The target is a bacterial DUF2199 domain-containing protein, and the sequence used here may be just one domain of it. The site combines strands, a helical face and nearby loops, and the binder is a 73-residue minibinder.

Target sequence: MKCPHCNNELSELPLCYGSEAPYYFYTVPEEKRTELIRDFCVIDEQHFFIRGHIEIPIIDTDEKFIWSVWVSLSEENFLKSNELLHVEGRETEKPYFGWLSTELSIYPITTLSLKTMVHTQEVGAVPLIELEQTNHPLAVEQREGITMERVKEIAHLINHSL

Starting binder: MKVVLRIYRKNKSGKFKKLFRLRIPFSMLSDKNKVRTLWIDYESPVKFKLTENNEVEFISVPDDIKVEAEIER

Predicted structure:
Amino acid sequence: MKCPHCNNELSELPLCYGSEAPYYFYTVPEEKRTELIRDFCVIDEQHFFIRGHIEIPIIDTDEKFIWSVWVSLSEENFLKSNELLHVEGRETEKPYFGWLSTELSIYPITTLSLKTMVHTQEVGAVPLIELEQTNHPLAVEQREGITMERVKEIAHLINHSL
Amino acid sequence: MKVVLRIYRKNKSGKFKKLFRLRIPFSMLSDKNKVRTLWIDYESPVKFKLTENNEVEFISVPDDIKVEAEIER
Repeated sequence: MKCPHCNNELSELPLCYGSEAPYYFYTVPEEKRTELIRDFCVIDEQHFFIRGHIEIPIIDTDEKFIWSVWVSLSEENFLKSNELLHVEGRETEKPYFGWLSTELSIYPITTLSLKTMVHTQEVGAVPLIELEQTNHPLAVEQREGITMERVKEIAHLINHSL
Repeated sequence: MKVVLRIYRKNKSGKFKKLFRLRIPFSMLSDKNKVRTLWIDYESPVKFKLTENNEVEFISVPDDIKVEAEIER
């Protein structure tokens, strides 16, 4: 399989990009960081994060562009989500409120602290992250979709920004 | 009242290193004697319950995990 961030060895354009940890993870000393699984993070014993996907429709295709992002949750909702890790039927949970905790630097306006609803998915899938309907470019893209040309532009920008 | 869990994982040298602390309100544990699960990773569940006497009982803990419990307030 192809590396999603490799410039010259992909046979087709990757449709999923993101970060391995919430933004705050990189701002604190190592002793204050804990990753439980690749999908859960606790920082400074007070900040609770879950990894999820922002799916963006790609216009004129059946495919989605995906940001893999982190969202902060209340301690209570974090514990509920963790306990349900392997529980069949968990997708019937009410959505959880959370704040987007990944900085997607390709956007001219910060993506940190955007309000979201976190939608639990079936066992084996990360939650779907729904942004509050605002004029933020990421929120606009999520509700309106993007072109394949925009996907290529994003991929180019990521390669130059890294 | 809250249950405070302190979680440690054994490193390669056999020493337990602090992972994190959780404070769980009794309101989340109102169904006394129900076994609750905290997943440390995909294969490492910590199973515990809050008893009728408001004590934490550990049902199972993975071999490389240490958990300490106390009641706060």

The target's strands contribute T34, L36, I37, V42 and F48, its helical face E75, E76, L79, N82, E83 and L85, and its loops R38, E45 and H86. Hydrophobic side chains thus lie among several acidic ones.

None of these binders has been made or assayed, so every structure and every effect on binding is a prediction. Each step applies one or two swaps to the baseline, the best design so far, and only a superior variant replaces it.

## Step 1: L19->G

Binder L19, on strand 2, forms a backbone hydrogen bond with target T34. With glycine in its place, predicted affinity is essentially unchanged, and the baseline keeps leucine. G19 only grazes target T34 and E45, which suggests that the leucine side chain adds little in the starting design.

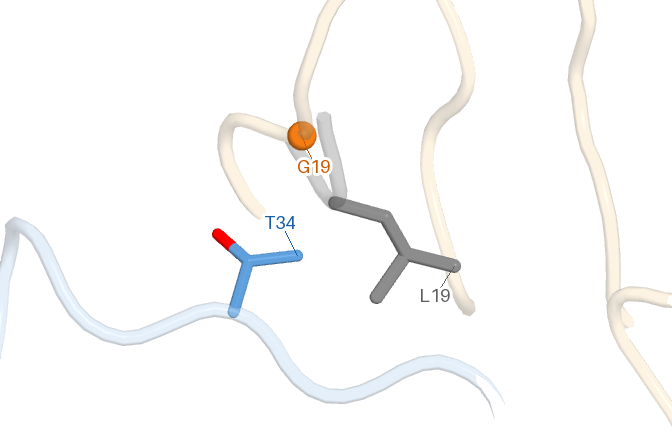
The L19->G swap beside target T34, with the old side chain in gray, the new residue in orange and the target in blue. The close-ups each come from a single predicted structure, whose polar contacts are dashed; the text follows the consensus of the predictions, so the two can differ.

## Step 2: R36->E/D41->M

Binder R36, on strand 3, rests against target E83, while D41, in a binder loop, brushes target I37. The pair of swaps is predicted to diminish binding sharply and is discarded. The variant has no reliable position on the target. A glutamate facing E83 could cause repulsion, but its effect cannot be separated from that of the methionine.

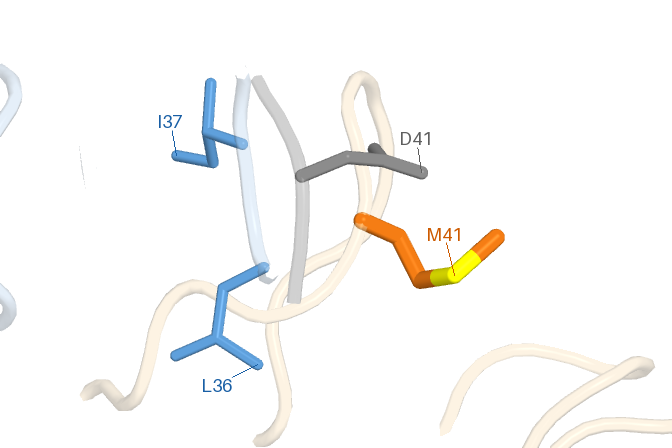
D41->M near target L36 and I37, with the variant laid onto the baseline's pose.

## Step 3: F20->L/R21->K

On binder strand 2, F20 lies against target T34 and V42, and R21 forms a salt bridge with target E45. The modelled interface improves, and both swaps enter the baseline.

L20 now contacts target L36 and V42. K21 still meets E45 but makes no salt bridge, and binder Y42 loses its contact with target L85. Leucine may fit this hydrophobic strand surface better than a rigid ring does, although either swap could account for the gain.

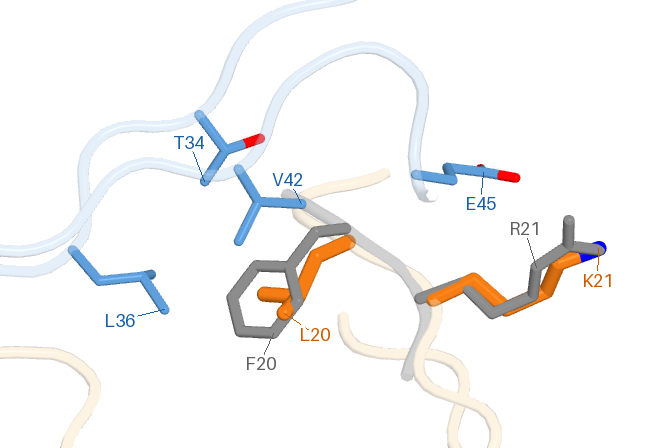
F20->L/R21->K with target T34, L36, V42 and E45.

## Step 4: I24->L

Binder I24, also on strand 2, sits against L79 on the target's helical face. Predicted affinity falls with leucine, so isoleucine stays. L24 reaches both target E75 and L79, and binder R36 gains a salt bridge with target E83. These added contacts do not explain the loss. One possibility is that isoleucine, branched at its beta carbon, supports the strand better.

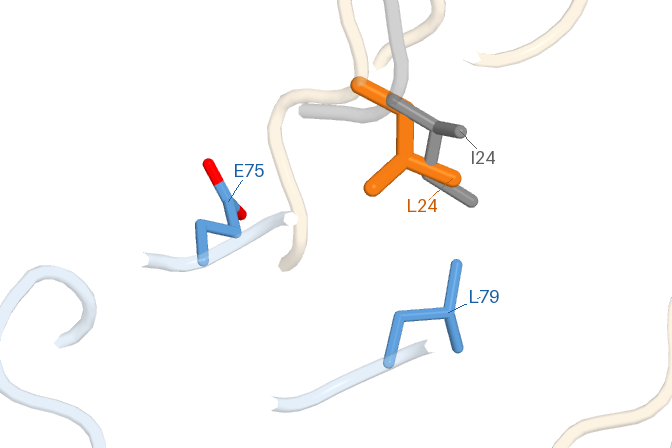
I24->L beside target E75 and L79.

## Step 5: T37->Y

Binder T37, on strand 3, makes a backbone hydrogen bond with target E83. The tyrosine variant is about level by the score and is not adopted. The bond persists, as is plausible for an interaction involving backbone. Binder R36 gains a salt bridge with E83 and binder Y42 regains target L85, with no evident net benefit.

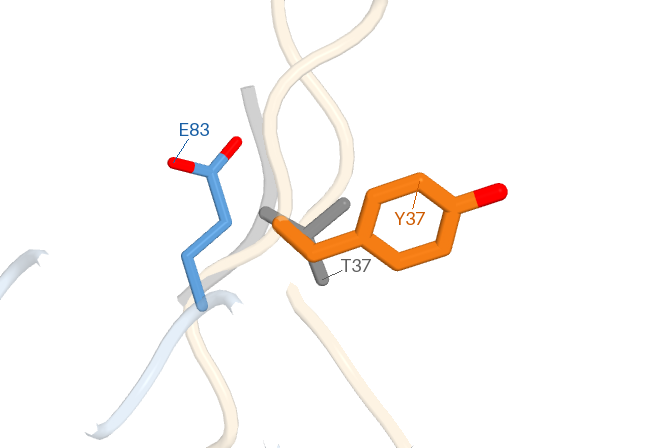
T37->Y next to target E83.

## Step 6: L38->I/I40->T

Binder L38 lightly touches target L79 and N82, and binder I40 has similarly faint contact with target L36 and I37. With both swapped, the modelled interface deteriorates, and the baseline stands.

I38 grazes only N82, while T40 keeps the light contacts of its predecessor. Binder R36 and T37 both gain interactions with target E83. The cost may come from placing polar threonine beside hydrophobic residues, or from drawing position 38 away from L79.

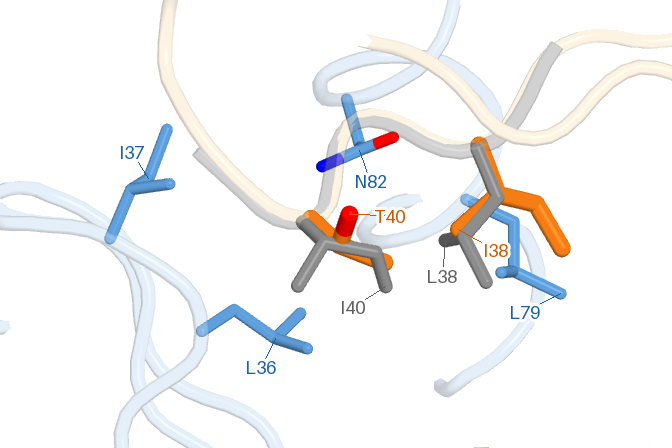
L38->I/I40->T among target L36, I37, L79 and N82.

## Step 7: R23->L/I24->Q

Binder R23 has a backbone hydrogen bond with target E75, and its neighbour I24 covers target L79. This variant is far inferior by the score and is dropped. No dependable binding arrangement emerges. Glutamine would put a polar amide against hydrophobic L79, a plausible penalty, though this step alone cannot divide the blame.

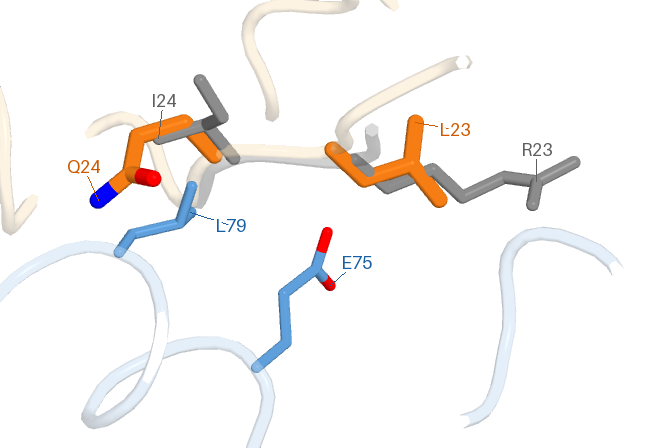
R23->L/I24->Q with target E75 and L79.

## Step 8: R23->Y/W39->E

Binder R23, bonded to target E75, now changes together with the loop residue W39. The tryptophan spreads across target N82, E83, L85 and H86 and has a backbone hydrogen bond with N82. Predicted affinity falls steeply, and neither swap is kept.

The binder's placement becomes uncertain. Glutamate lacks the broad surface of an indole ring and would bring negative charge near E83, so it is a likely cause, though the tyrosine may contribute.

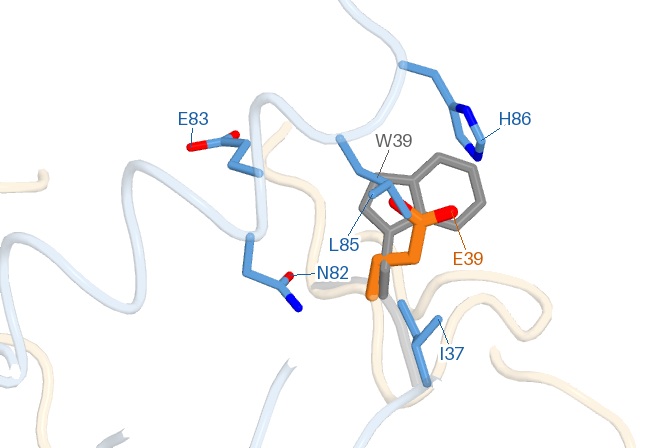
W39->E overlaid on the baseline's pose, near target I37, N82, E83, L85 and H86.

## Step 9: T37->R/D41->M

Binder T37 supplies a backbone hydrogen bond to target E83, and binder D41 skims target I37. The swaps are predicted to diminish binding greatly, leaving the baseline as it is. The model settles on no trustworthy complex from which to read contacts. Sharing D41->M with step 2 raises the possibility that the loop needs its aspartate, but that swap is not examined alone.

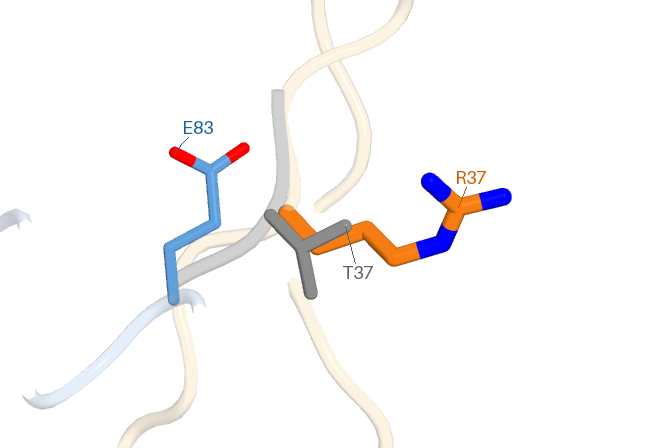
T37->R by target E83, with the variant placed in the baseline's pose.

## Step 10: L19->G/W39->R

In the baseline, binder L19 both touches and hydrogen-bonds to target T34, while binder W39 covers target N82, E83, L85 and H86. The result is much inferior by the score and is set aside. Its docking is unresolved. Since L19->G is neutral in the starting design, suspicion falls on W39->R. Even a charge complementary to E83 seems unable to replace the ring.

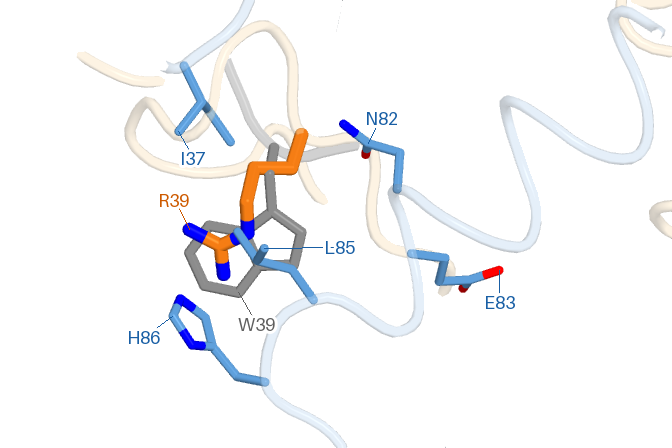
W39->R superimposed on the baseline's pose, with target I37, N82, E83, L85 and H86.

## Step 11: R23->I

Binder R23, with its backbone hydrogen bond to target E75, is swapped on its own. Isoleucine is predicted to boost binding and joins the baseline.

I23 loses the bond and only brushes E75. Binder T37 settles against target E83, while binder M28 leaves target L79. The contacts offer no clear explanation, but isoleucine's preference for strands may help. Arginine is evidently dispensable here, which points toward I24->Q and W39->E in steps 7 and 8, without clearing leucine or tyrosine at position 23.

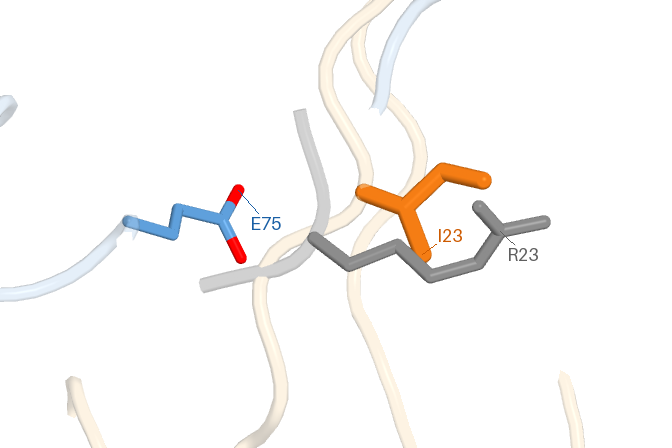
R23->I beside target E75.

## Step 12: K21->R/W39->R

Binder K21 leans on target E45, and binder W39 on target N82, E83, L85 and H86. With arginine at both positions, predicted affinity falls a long way, and the baseline is retained. The variant cannot be placed with confidence. Because the starting design docks with R21, losing the tryptophan is the more likely cause.

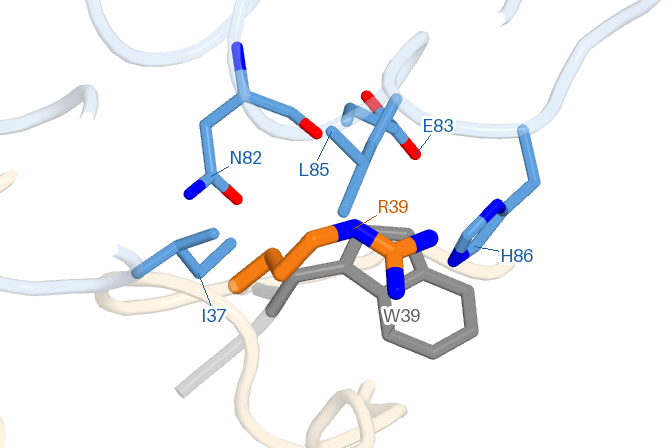
W39->R, shown in the baseline's pose against target I37, N82, E83, L85 and H86.

## Step 13: W39->R/I40->W

These swaps replace binder W39, which faces the target patch around N82 and H86, and binder I40, which grazes target L36 and I37. The modelled interface deteriorates severely, and both are rejected. No convincing bound structure remains. A tryptophan one position along apparently cannot substitute, perhaps because it faces a different surface, where its bulk may also be unwelcome.

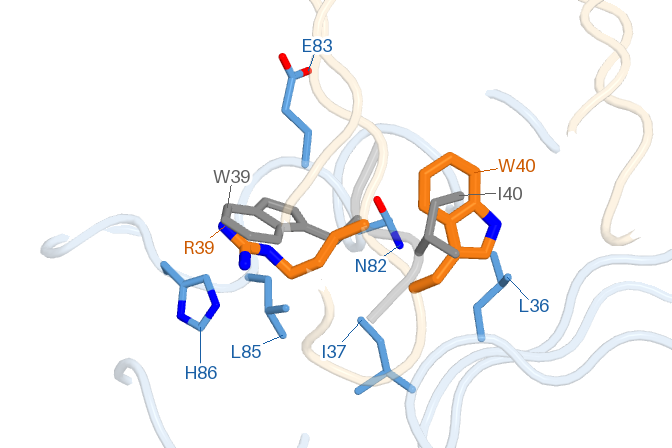
W39->R/I40->W laid onto the baseline's pose, with target L36, I37, N82, E83, L85 and H86.

## Step 14: L20->K/R36->E

Binder L20 now nestles among target T34, L36 and V42, while binder R36 makes only slight contact with target E83. By the score, the variant is far inferior, and it goes no further. Its orientation on the target is unclear. Lysine would bring charge into a hydrophobic patch, and glutamate could repel E83, as proposed in step 2. Either might suffice.

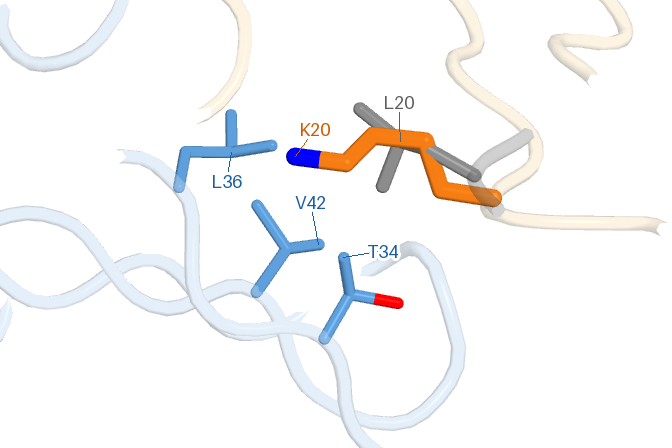
L20->K in the baseline's pose, near target T34, L36 and V42.

## Step 15: L19->F/L38->F

Binder L19 contacts target T34 and shares a backbone hydrogen bond with it, and binder L38 just reaches target L79 and N82. The two phenylalanines are predicted to diminish binding, so both leucines remain.

F19 touches T34 without the bond, and F38 presses against L79 and N82. Binder L22 gains contact with L79 and binder I23 bonds to target E75, but binder I24, M28 and T37 lose their packing against target L79, E75 and E83, respectively. The larger rings seem to rearrange the interface at their neighbours' expense.

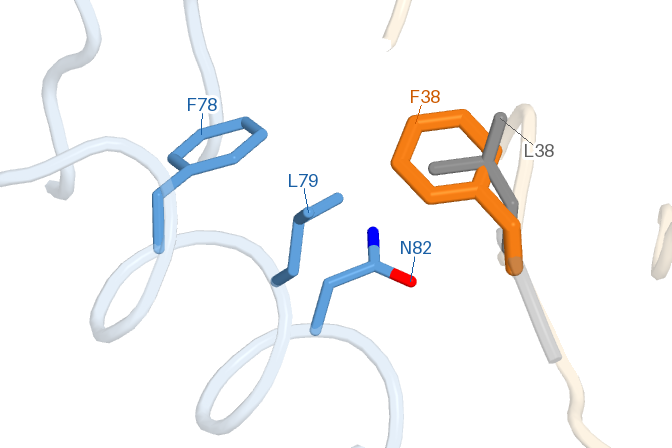
L38->F with target F78, L79 and N82.

## Step 16: K17->E/M28->L

Binder K17, on strand 2, has no lasting contact with the target, and the binder's loop residue M28 lies against target E75 and E76. Predicted affinity rises, and both swaps are carried forward.

E17 likewise has no steady partner on the target, L28 keeps the methionine's contacts, and binder I40 now packs against target L36. The less flexible leucine might steady its loop, or the charge reversal might favor the binder's own fold. Neither can be credited separately.

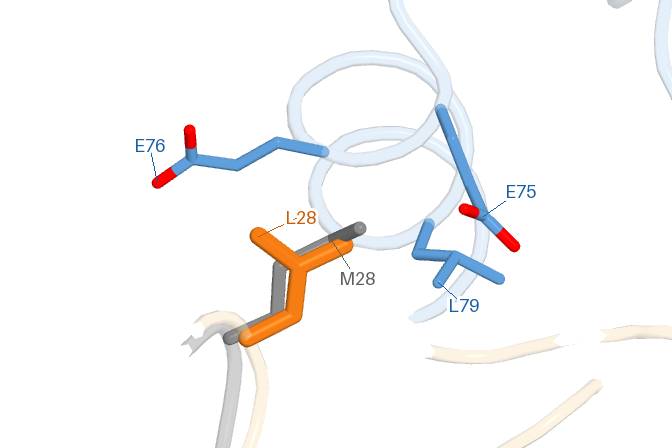
M28->L near target E75, E76 and L79.

## The resulting design

The best design is the baseline after step 16. It carries K17->E/F20->L/R21->K/R23->I/M28->L and is far superior to the start by the score.

Final binder: MKVVLRIYRKNKSGKFEKLLKLIIPFSLLSDKNKVRTLWIDYESPVKFKLTENNEVEFISVPDDIKVEAEIER

Its interface is modelled with confidence. In it, binder I40 forms a backbone-to-backbone hydrogen bond with target I37, and binder Y42 rests on that same residue.

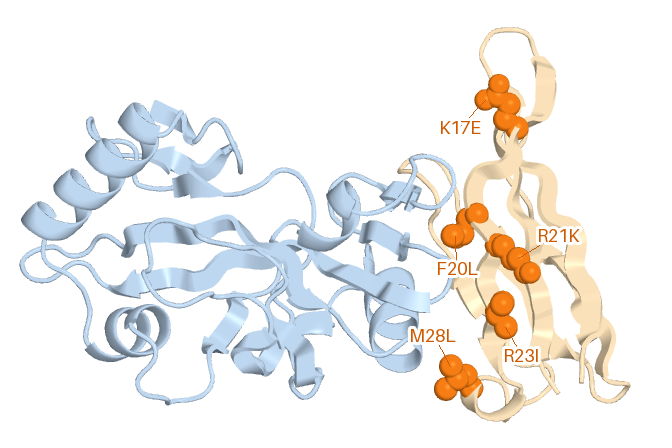
The whole final complex, with the target in pale blue, the binder in pale orange and side chains that differ from the start as orange spheres.

## What this target wants from a binder

The predictions favor well-fitted hydrophobic side chains on both parts of the site. On the helical side, they favor tryptophan at binder position 39, covering target N82, E83, L85 and H86. Every variant with a charge there fares far worse, though each carries a second swap. Isoleucine is preferred to leucine at binder position 24, against target L79, and to arginine at position 23, which scarcely meets the target. Binder L28 lies on target E75 and E76, and either threonine or tyrosine at binder position 37 maintains the backbone bond to E83.

On the strand side, the favored design sets binder L20 against target T34, L36 and V42, binder L22 against target F48, and binder I40 against target L36. Backbone bonds from binder L19 and I40 accompany this packing, and binder K21 meets target E45 without needing a salt bridge.

On the evidence of paired swaps, the predictions argue against charge at binder positions 20 and 39, polar residues at 24 and 40, glutamate at 36, methionine at 41, and phenylalanines at 19 and 38 together. They also caution against pursuing contacts for their own sake, since several variants add them with no rise in predicted affinity.